The target was a DUF2508 family protein from Sporosarcina.

Target sequence: MFRRKNKLKREFDETLRTLMLDTREEWERAKSIEKYADDYDQEVMIRKKIAESNHFYLYKEAKIRNLGIE

Starting minibinder sequence: NALLDLLKKNYSIVESIRAMGTLLLELYEFDDYDEDTVKRVRKANLKLFKAMLKNAKAINSGDMKKIAEALKELMEAFAEFAEEIAKALEENQ

The two are predicted to dock like this:
């Protein structure tokens, strides 16, 4: 019975870690596009900022929960 | 440019959700609440995180309709998360 609460927490933590890693990939992708495009297009810059904000949000949440991240 | 304006709005909303979501979780301490409350809050929180990812992917698609839809879903997920936190805080008074 008390193990059910720990299972739910573990599933939450595993899902959060996966989502955080997925947002890291999207942020890295956005940075790569900006680097190679060489256009000073505000759209590319804003897309990177959104991906960055999204990743840092999940990163901070995962770090607070000590999910073994860098 | 209509796409650029949508992206600027999206960024502003994402930043607001990040700041407010962090504050709401600091007010809520998972281990202080009963199992059903914790389950509801965690489910809503994961839904919010999933919506954040979907929004980032919609932005990468460059499709204004997908971006607008993802932003709407993101705001709805945040509203649900905020409501679950509010309920938990009321239950703990």
């Amino acid at each position: 019975m008390f193990r059910r609460k720990n299972k739910l927490k573990r599933e939450f933590d595993e899902t959060l870690r996966t989502l955080m890693l997925d947002t890291r990939e999207e942020w890295e992708r956005a940075k790569s596009i900006e680097k190679y495009a060489d256009d000073y297009d505000q759209e590319v810059m804003i897309r990177k900022k959104i991906a960055e904000s999204n990743h840092f949000y999940l990163y901070k949440e995962a770090k607070i929960r000590n999910l073994g991240i860098e | 440019n209509a796409l650029l304006d949508l992206l600027k709005k999206n960024y502003s909303i994402v930043e607001s959700i990040r700041a407010m979501g962090t504050l709401l979780l600091e007010l809520y301490e998972f281990d202080d609440y009963d199992e059903d409350t914790v389950k509801r809050v965690r489910k809503a929180n994961l839904k919010l995180f999933k919506a954040m990812l979907k929004n980032a992917k919609a932005i990468n698609s460059g499709d204004m309709k997908k971006i607008a839809e993802a932003l709407k879903e993101l705001m709805e997920a945040f509203a649900e998360f905020a409501e679950e936190i509010a309920k938990a805080l009321e239950e703990n008074q």

All structures and binding changes described here were computed by a model, and none was measured.

In round 1, judged against the starting design, N10R+Y11S+V38T conferred greatly diminished predicted binding. In binder helix 1, N10 had rested against target I50 and Y11 against target K49 and I50, while V38 in helix 2 had no consistent partner. The variant could not be placed reliably on the target, so lost packing around target I50 was only a plausible cause.

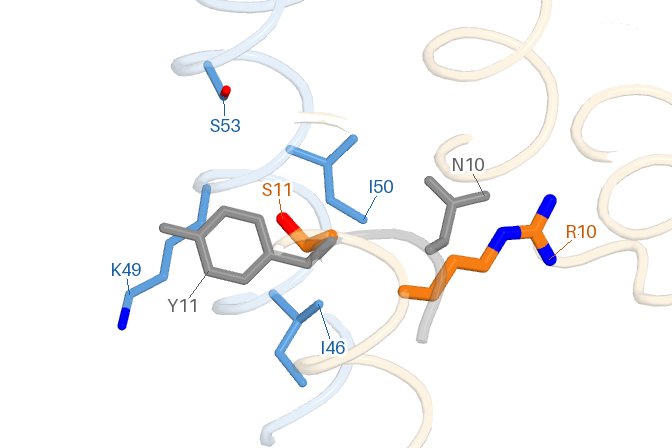
Y11S and N10R laid onto the earlier pose beside target I46, K49, I50 and S53, with old side chains gray, new ones orange and target residues blue. The close-ups each come from a single predicted structure, whose polar contacts are dashed; the text follows the consensus of the predictions, so the two can differ.

Round 2 tested R18N+F49L, and predicted affinity fell far below that of the starting design. Binder N18 kept the arginine's contacts with target S53 and Y57 and added a hydrogen bond to the S53 backbone. In helix 2, binder L49 retained target Y57 and L58 and reached F12, but lost L16 and E61. That thinner packing may have contributed, although neither replacement was tested alone.

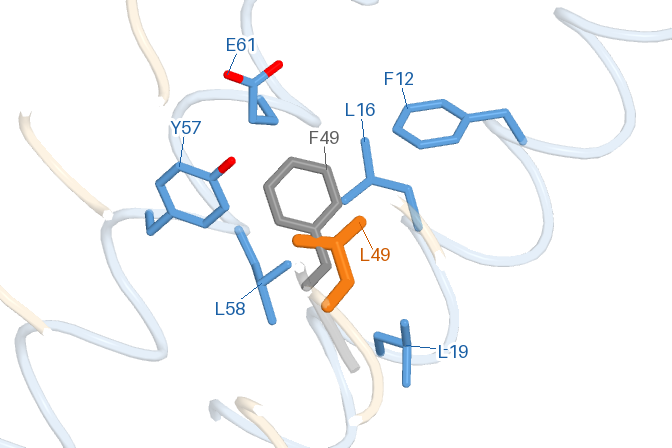
F49L with target F12, L16, L19, Y57, L58 and E61.

The round 3 binder, with Y11L+R18N, was expected to bind more avidly than the starting design and became the incumbent. Binder L11 added target I46 to the contacts with K49 and I50, suggesting that leucine suited this largely aliphatic patch. Binder N18 hydrogen-bonded to target K60 and the S53 backbone, while binder E15 lost its bond to S53. R18N was therefore compatible with a gain, which pointed toward F49L in the previous loss.

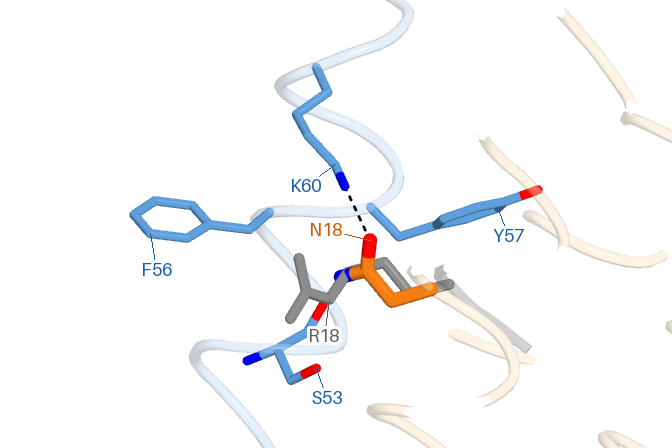
R18N with target S53, F56, Y57 and K60.

The computed binding call for G21A+F49L in round 4 was a large loss. The added methyl of binder A21 met target Y57, but binder L49 kept only target F12 and L16, giving up Y57, L58 and E61. Binder N18 also lost its bond to target K60. Together, the replacements may have disturbed the fit around target Y57.

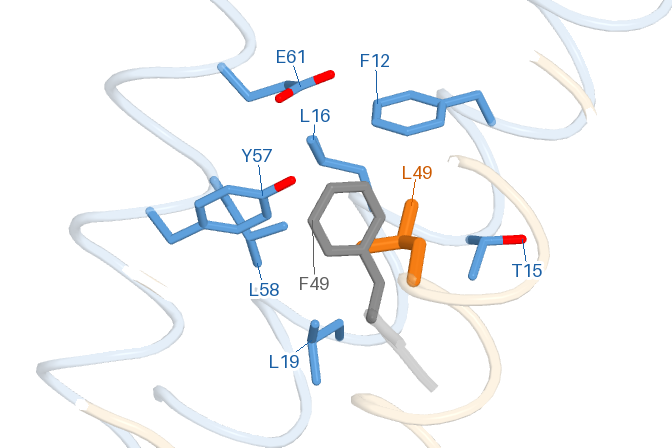
F49L with target F12, T15, L16, L19, Y57, L58 and E61.

Under E35Q+K39M+R42Y in round 5, modelled binding was severely impaired. Neutralizing binder E35 removed its salt bridge to target R4. Binder M39 and Y42 both settled against target L8, but the contacts of binder R42 with target K9 and F12 disappeared. The new nonpolar packing apparently did not compensate for what was lost.

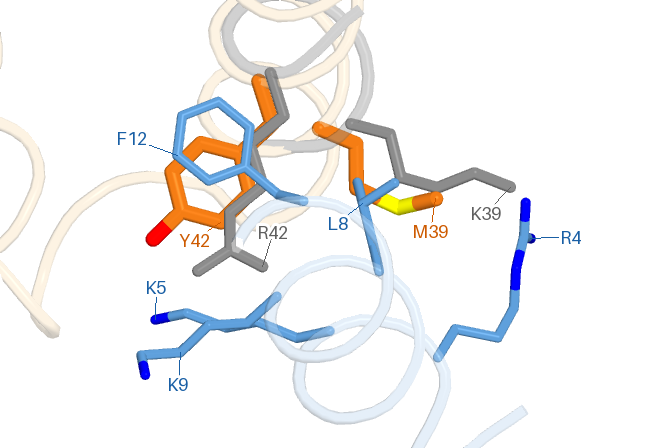
R42Y and K39M with target R4, K5, L8, K9 and F12.

Judged against the incumbent, L3R+L53M in round 6 conferred much weaker predicted binding. Binder L3 had lain against target E43, and binder L53 against target D22 and T23. An arginine might in principle have paired with E43, but no dependable complex was obtained, leaving the loss unexplained.

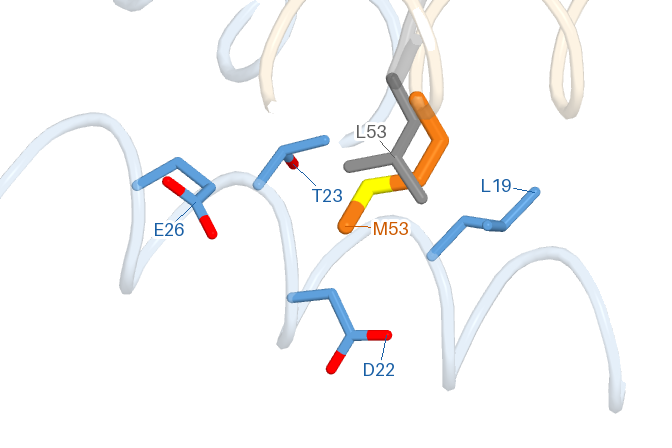
L53M with target L19, D22, T23 and E26.

Round 7 examined N18V+G62S. Predicted affinity was neither appreciably raised nor lowered, and the incumbent was retained. Binder V18 still touched target Y57 but could not form the asparagine's side-chain hydrogen bonds. Binder loop residue S62 only grazed target R47, although binder I59 and S61 gained backbone hydrogen bonds with it. These changes may have offset one another.

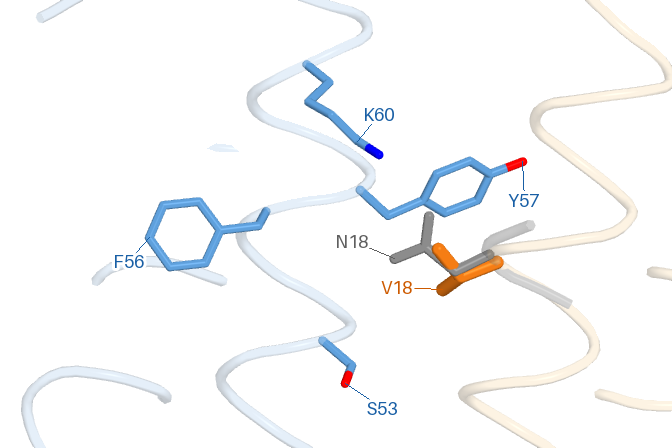
N18V with target S53, F56, Y57 and K60.

With L11Y+E15Q+F49K, the round 8 binder was expected to bind far less avidly than the incumbent. Binder F49 had occupied a mostly hydrophobic site formed by target F12, L16, Y57, L58 and E61, where burying a lysine would probably be costly. The variant also reversed the leucine replacement at binder position 11, and without a credible pose the effects could not be separated.

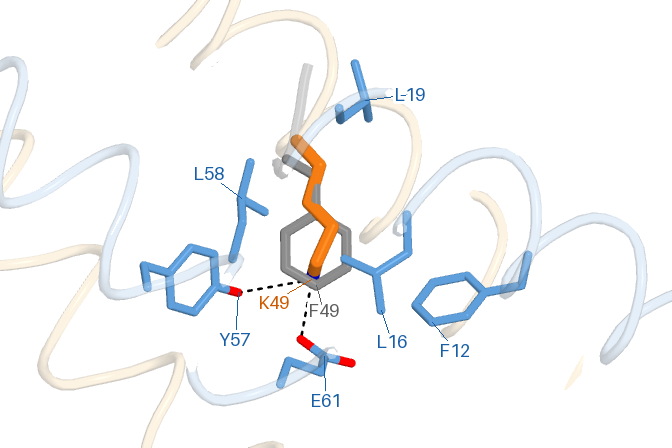
F49K with target F12, L16, L19, Y57, L58 and E61.

In round 9, the prediction for L4H+E15H+N18Y was a heavy loss of binding. Binder L4 had contacted target Q42 and E43, binder E15 had only brushed target S53, and binder N18 had bonded to target S53 and K60. A bulky tyrosine may have fitted the asparagine's site poorly, but the new contacts could not be established.

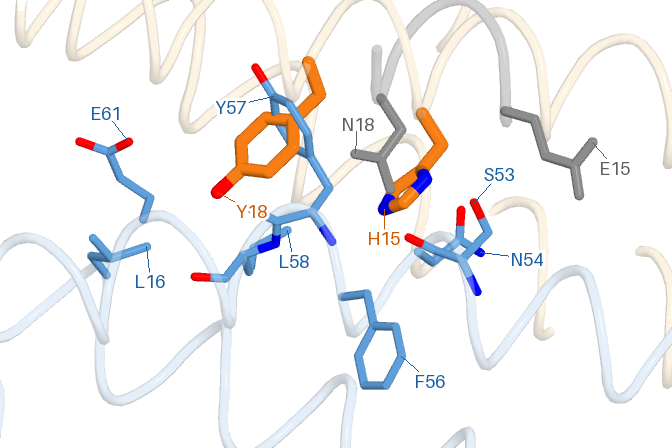
N18Y and E15H laid onto the earlier pose, with target residues including S53, N54, F56 and Y57.

Predicted binding under N18Y+T22L+R42L in round 10 was strongly impaired. Binder N18 and T22 had both hydrogen-bonded to target K60, an interaction unavailable to a leucine side chain, and binder R42 had leaned on target K9 and F12. Depriving K60 of polar partners was a possible cause, though the variant's placement was too uncertain to confirm it.

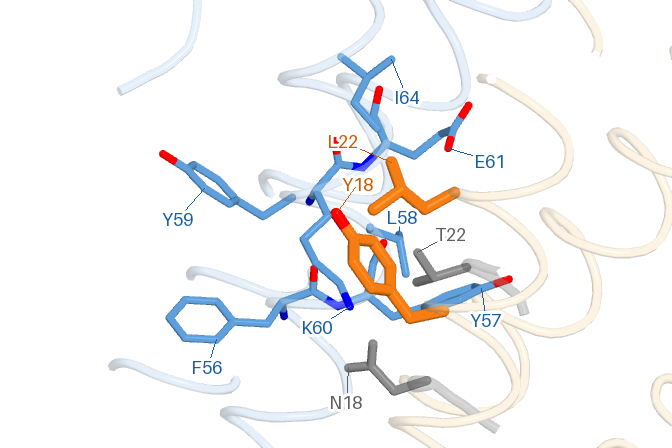
N18Y and T22L laid onto the earlier pose, with target residues including Y57, K60, E61 and I64.

Compared with the incumbent, R42W+L53N in round 11 conferred sharply diminished computed binding. Binder W42 kept target K9 and F12 and replaced a like-charge approach to target R65 with packing. Binder N53 retained target T23 and exchanged D22 for L19, while binder M52 lost target L58. Either the tryptophan's bulk or a polar amide beside target L19 could have been unfavorable.

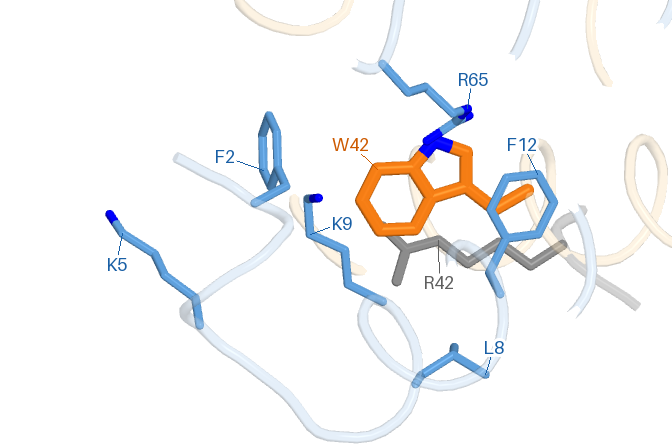
R42W with target F2, K5, L8, K9, F12 and R65.

Round 12 tested R42G+F49L, and modelled affinity was greatly lowered relative to the incumbent. Binder G42 made no lasting contact where arginine had met target K9 and F12. Binder L49 gained target L19 but lost L16 and E61, and its neighbors L48 and M52 lost target Y57 and L58, respectively. Shrinking both side chains may have loosened helix 2 in this background.

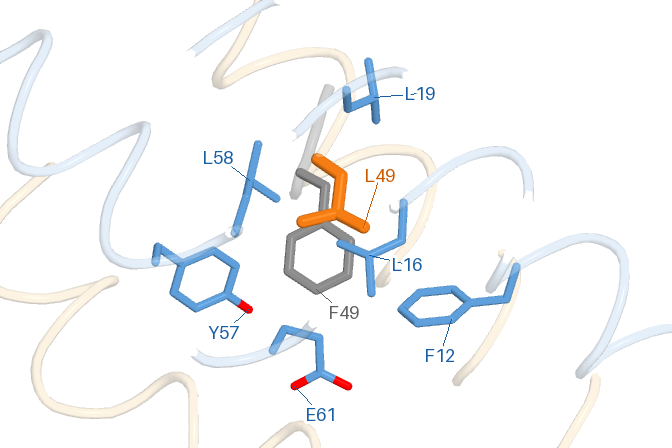
F49L with target F12, L16, L19, Y57, L58 and E61.

The binder with E35D+R42G in round 13 was expected to bind less avidly than the incumbent. Binder D35 kept the negative charge but lost the salt bridge to target R4, probably because aspartate has a shorter reach. Binder G42 only skimmed target F12. New backbone hydrogen bonds with target K5 and R47 apparently did not make up the difference.

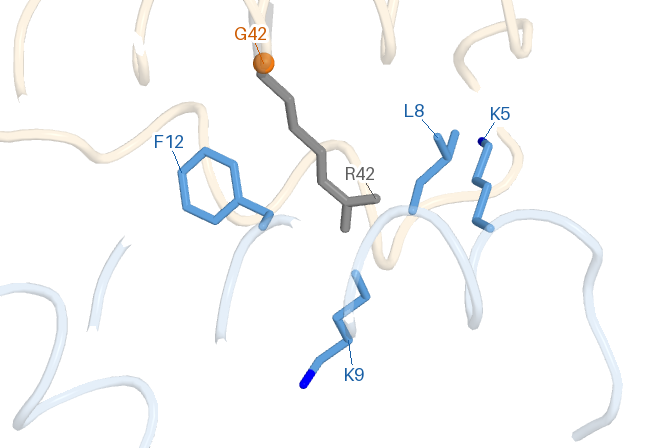
R42G with target K5, L8, K9 and F12.

The computed call for E15Q+R42G in round 14 was a gain in binding, and this variant became the incumbent. Binder Q15, like the glutamate, hardly engaged target S53. Glycine at binder position 42 removed a positive charge near target R65, and binder loop residue F30 gained packing against target K5 and K9 and a backbone hydrogen bond to K5. Reduced repulsion and a closer loop may have helped, although E15Q could also have contributed. Unlike the earlier R42G variants, this one kept both binder E35 and F49.

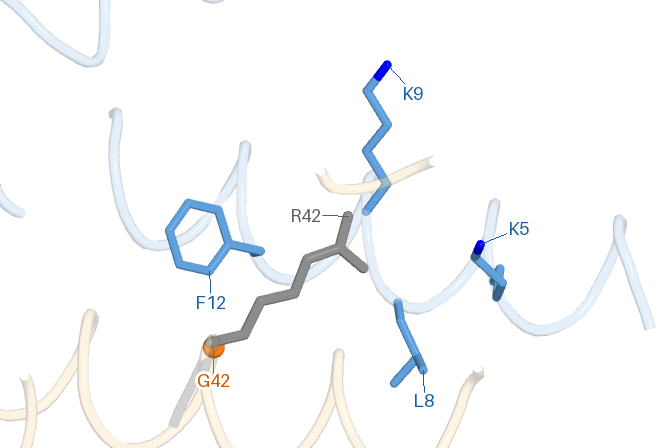
R42G with target K5, L8, K9 and F12.

Under L11Y+V38A in round 15, predicted binding was impaired. Binder Y11 held target K49 and I50 but lost I46, and nearby binder L7, V14 and N18 lost contacts with target I50 or S53. Binder position 38 was marginal to the interface before and after. As in round 3, the contacts suggested that leucine seated helix 1 better than tyrosine.

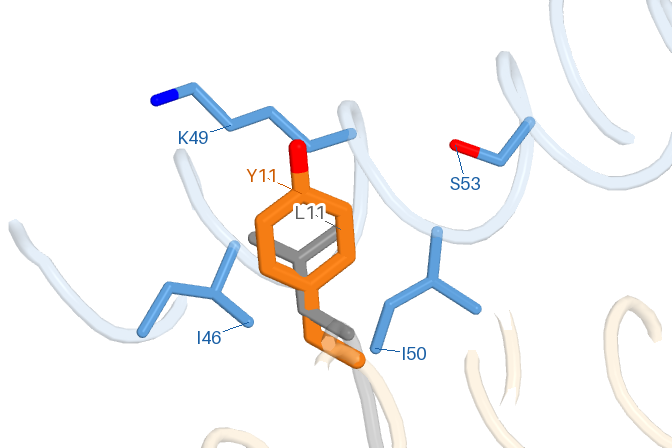
L11Y with target I46, K49, I50 and S53.

Judged against the incumbent, L25S+F49L+I59A in round 16 conferred improved predicted binding and was carried forward. Binder S25 replaced a nonpolar contact with target E61 by a hydrogen bond, plausibly a better match for a carboxylate. Binder L49 held target L16, Y57 and L58, while binder A59 kept target I50 but lost R47. Binder T22 and E26 gained packing against target K60 and I64, respectively. F49L had previously accompanied large losses, so its effect probably depended on its surroundings, perhaps including a serine that engaged E61.

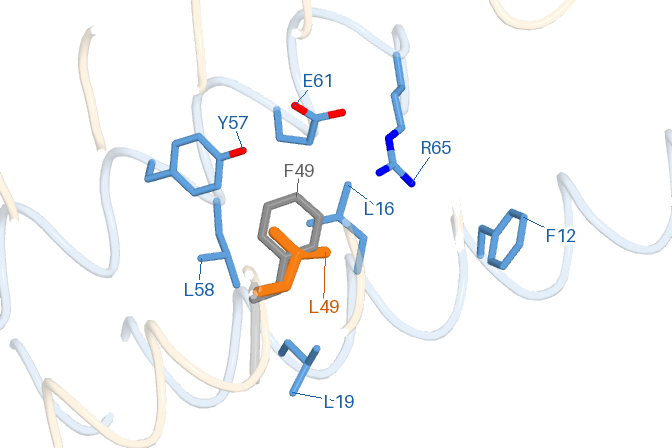
F49L with target F12, L16, L19, Y57, L58, E61 and R65.

Round 17 examined G42M+L53K+G62D. Relative to the new incumbent, predicted affinity was much lower. Binder M42 reached target L8 and F12, and binder K53 lay against target L19, D22 and T23 without forming a salt bridge. Binder D62 paired with target R47 but also approached the like-charged target E43. Poorly placed charges and lost hydrogen bonds to target S53 and K60 may have outweighed the added contacts.

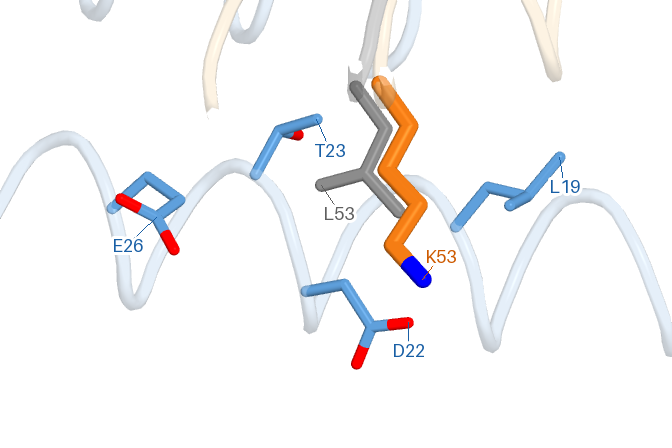
L53K with target L19, D22, T23 and E26.

The best design was that of round 16, which carried Y11L+E15Q+R18N+L25S+R42G+F49L+I59A. Its interface was modelled with confidence, and it was predicted to bind far better than the start.

Final sequence: NALLDLLKKNLSIVQSINAMGTLLSELYEFDDYDEDTVKRVGKANLKLLKAMLKNAKAANSGDMKKIAEALKELMEAFAEFAEEIAKALEENQ

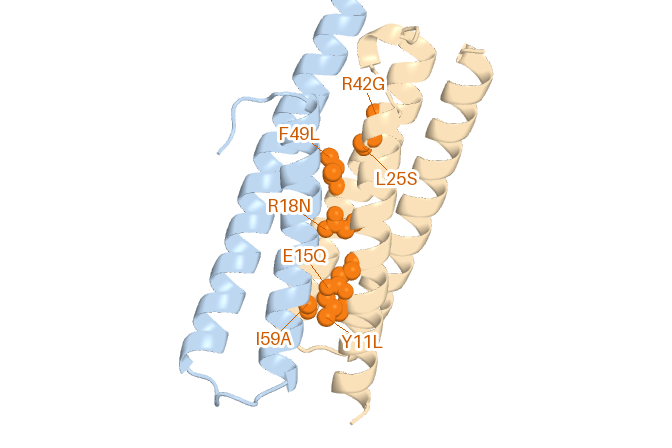
The final complex, with the target pale blue, the binder pale orange and side chains that differ from the start as orange spheres.

Overall, the predictions favored aliphatic packing at both of the target's hydrophobic patches. Binder L7 and L11 covered the region around target I46 and I50, while binder L49, M52 and L53 covered target L16, T23, Y57 and L58. Compact polar side chains at binder positions 18, 22 and 25 supplied hydrogen bonds to target S53, K60 and E61. Glutamate at binder position 35 reached target R4, and the preceding loop's backbone engaged target K5. Glycine at binder position 42 and leucine in place of F49 were favored only in particular combinations.

The predictions disfavored binders with tyrosine at 11 or 18, lysine at 49, a shortened or neutralized E35, a large hydrophobic residue at 42, or methionine, asparagine or lysine in place of L53. Because every round combined replacements, each of these single-position preferences remained an inference.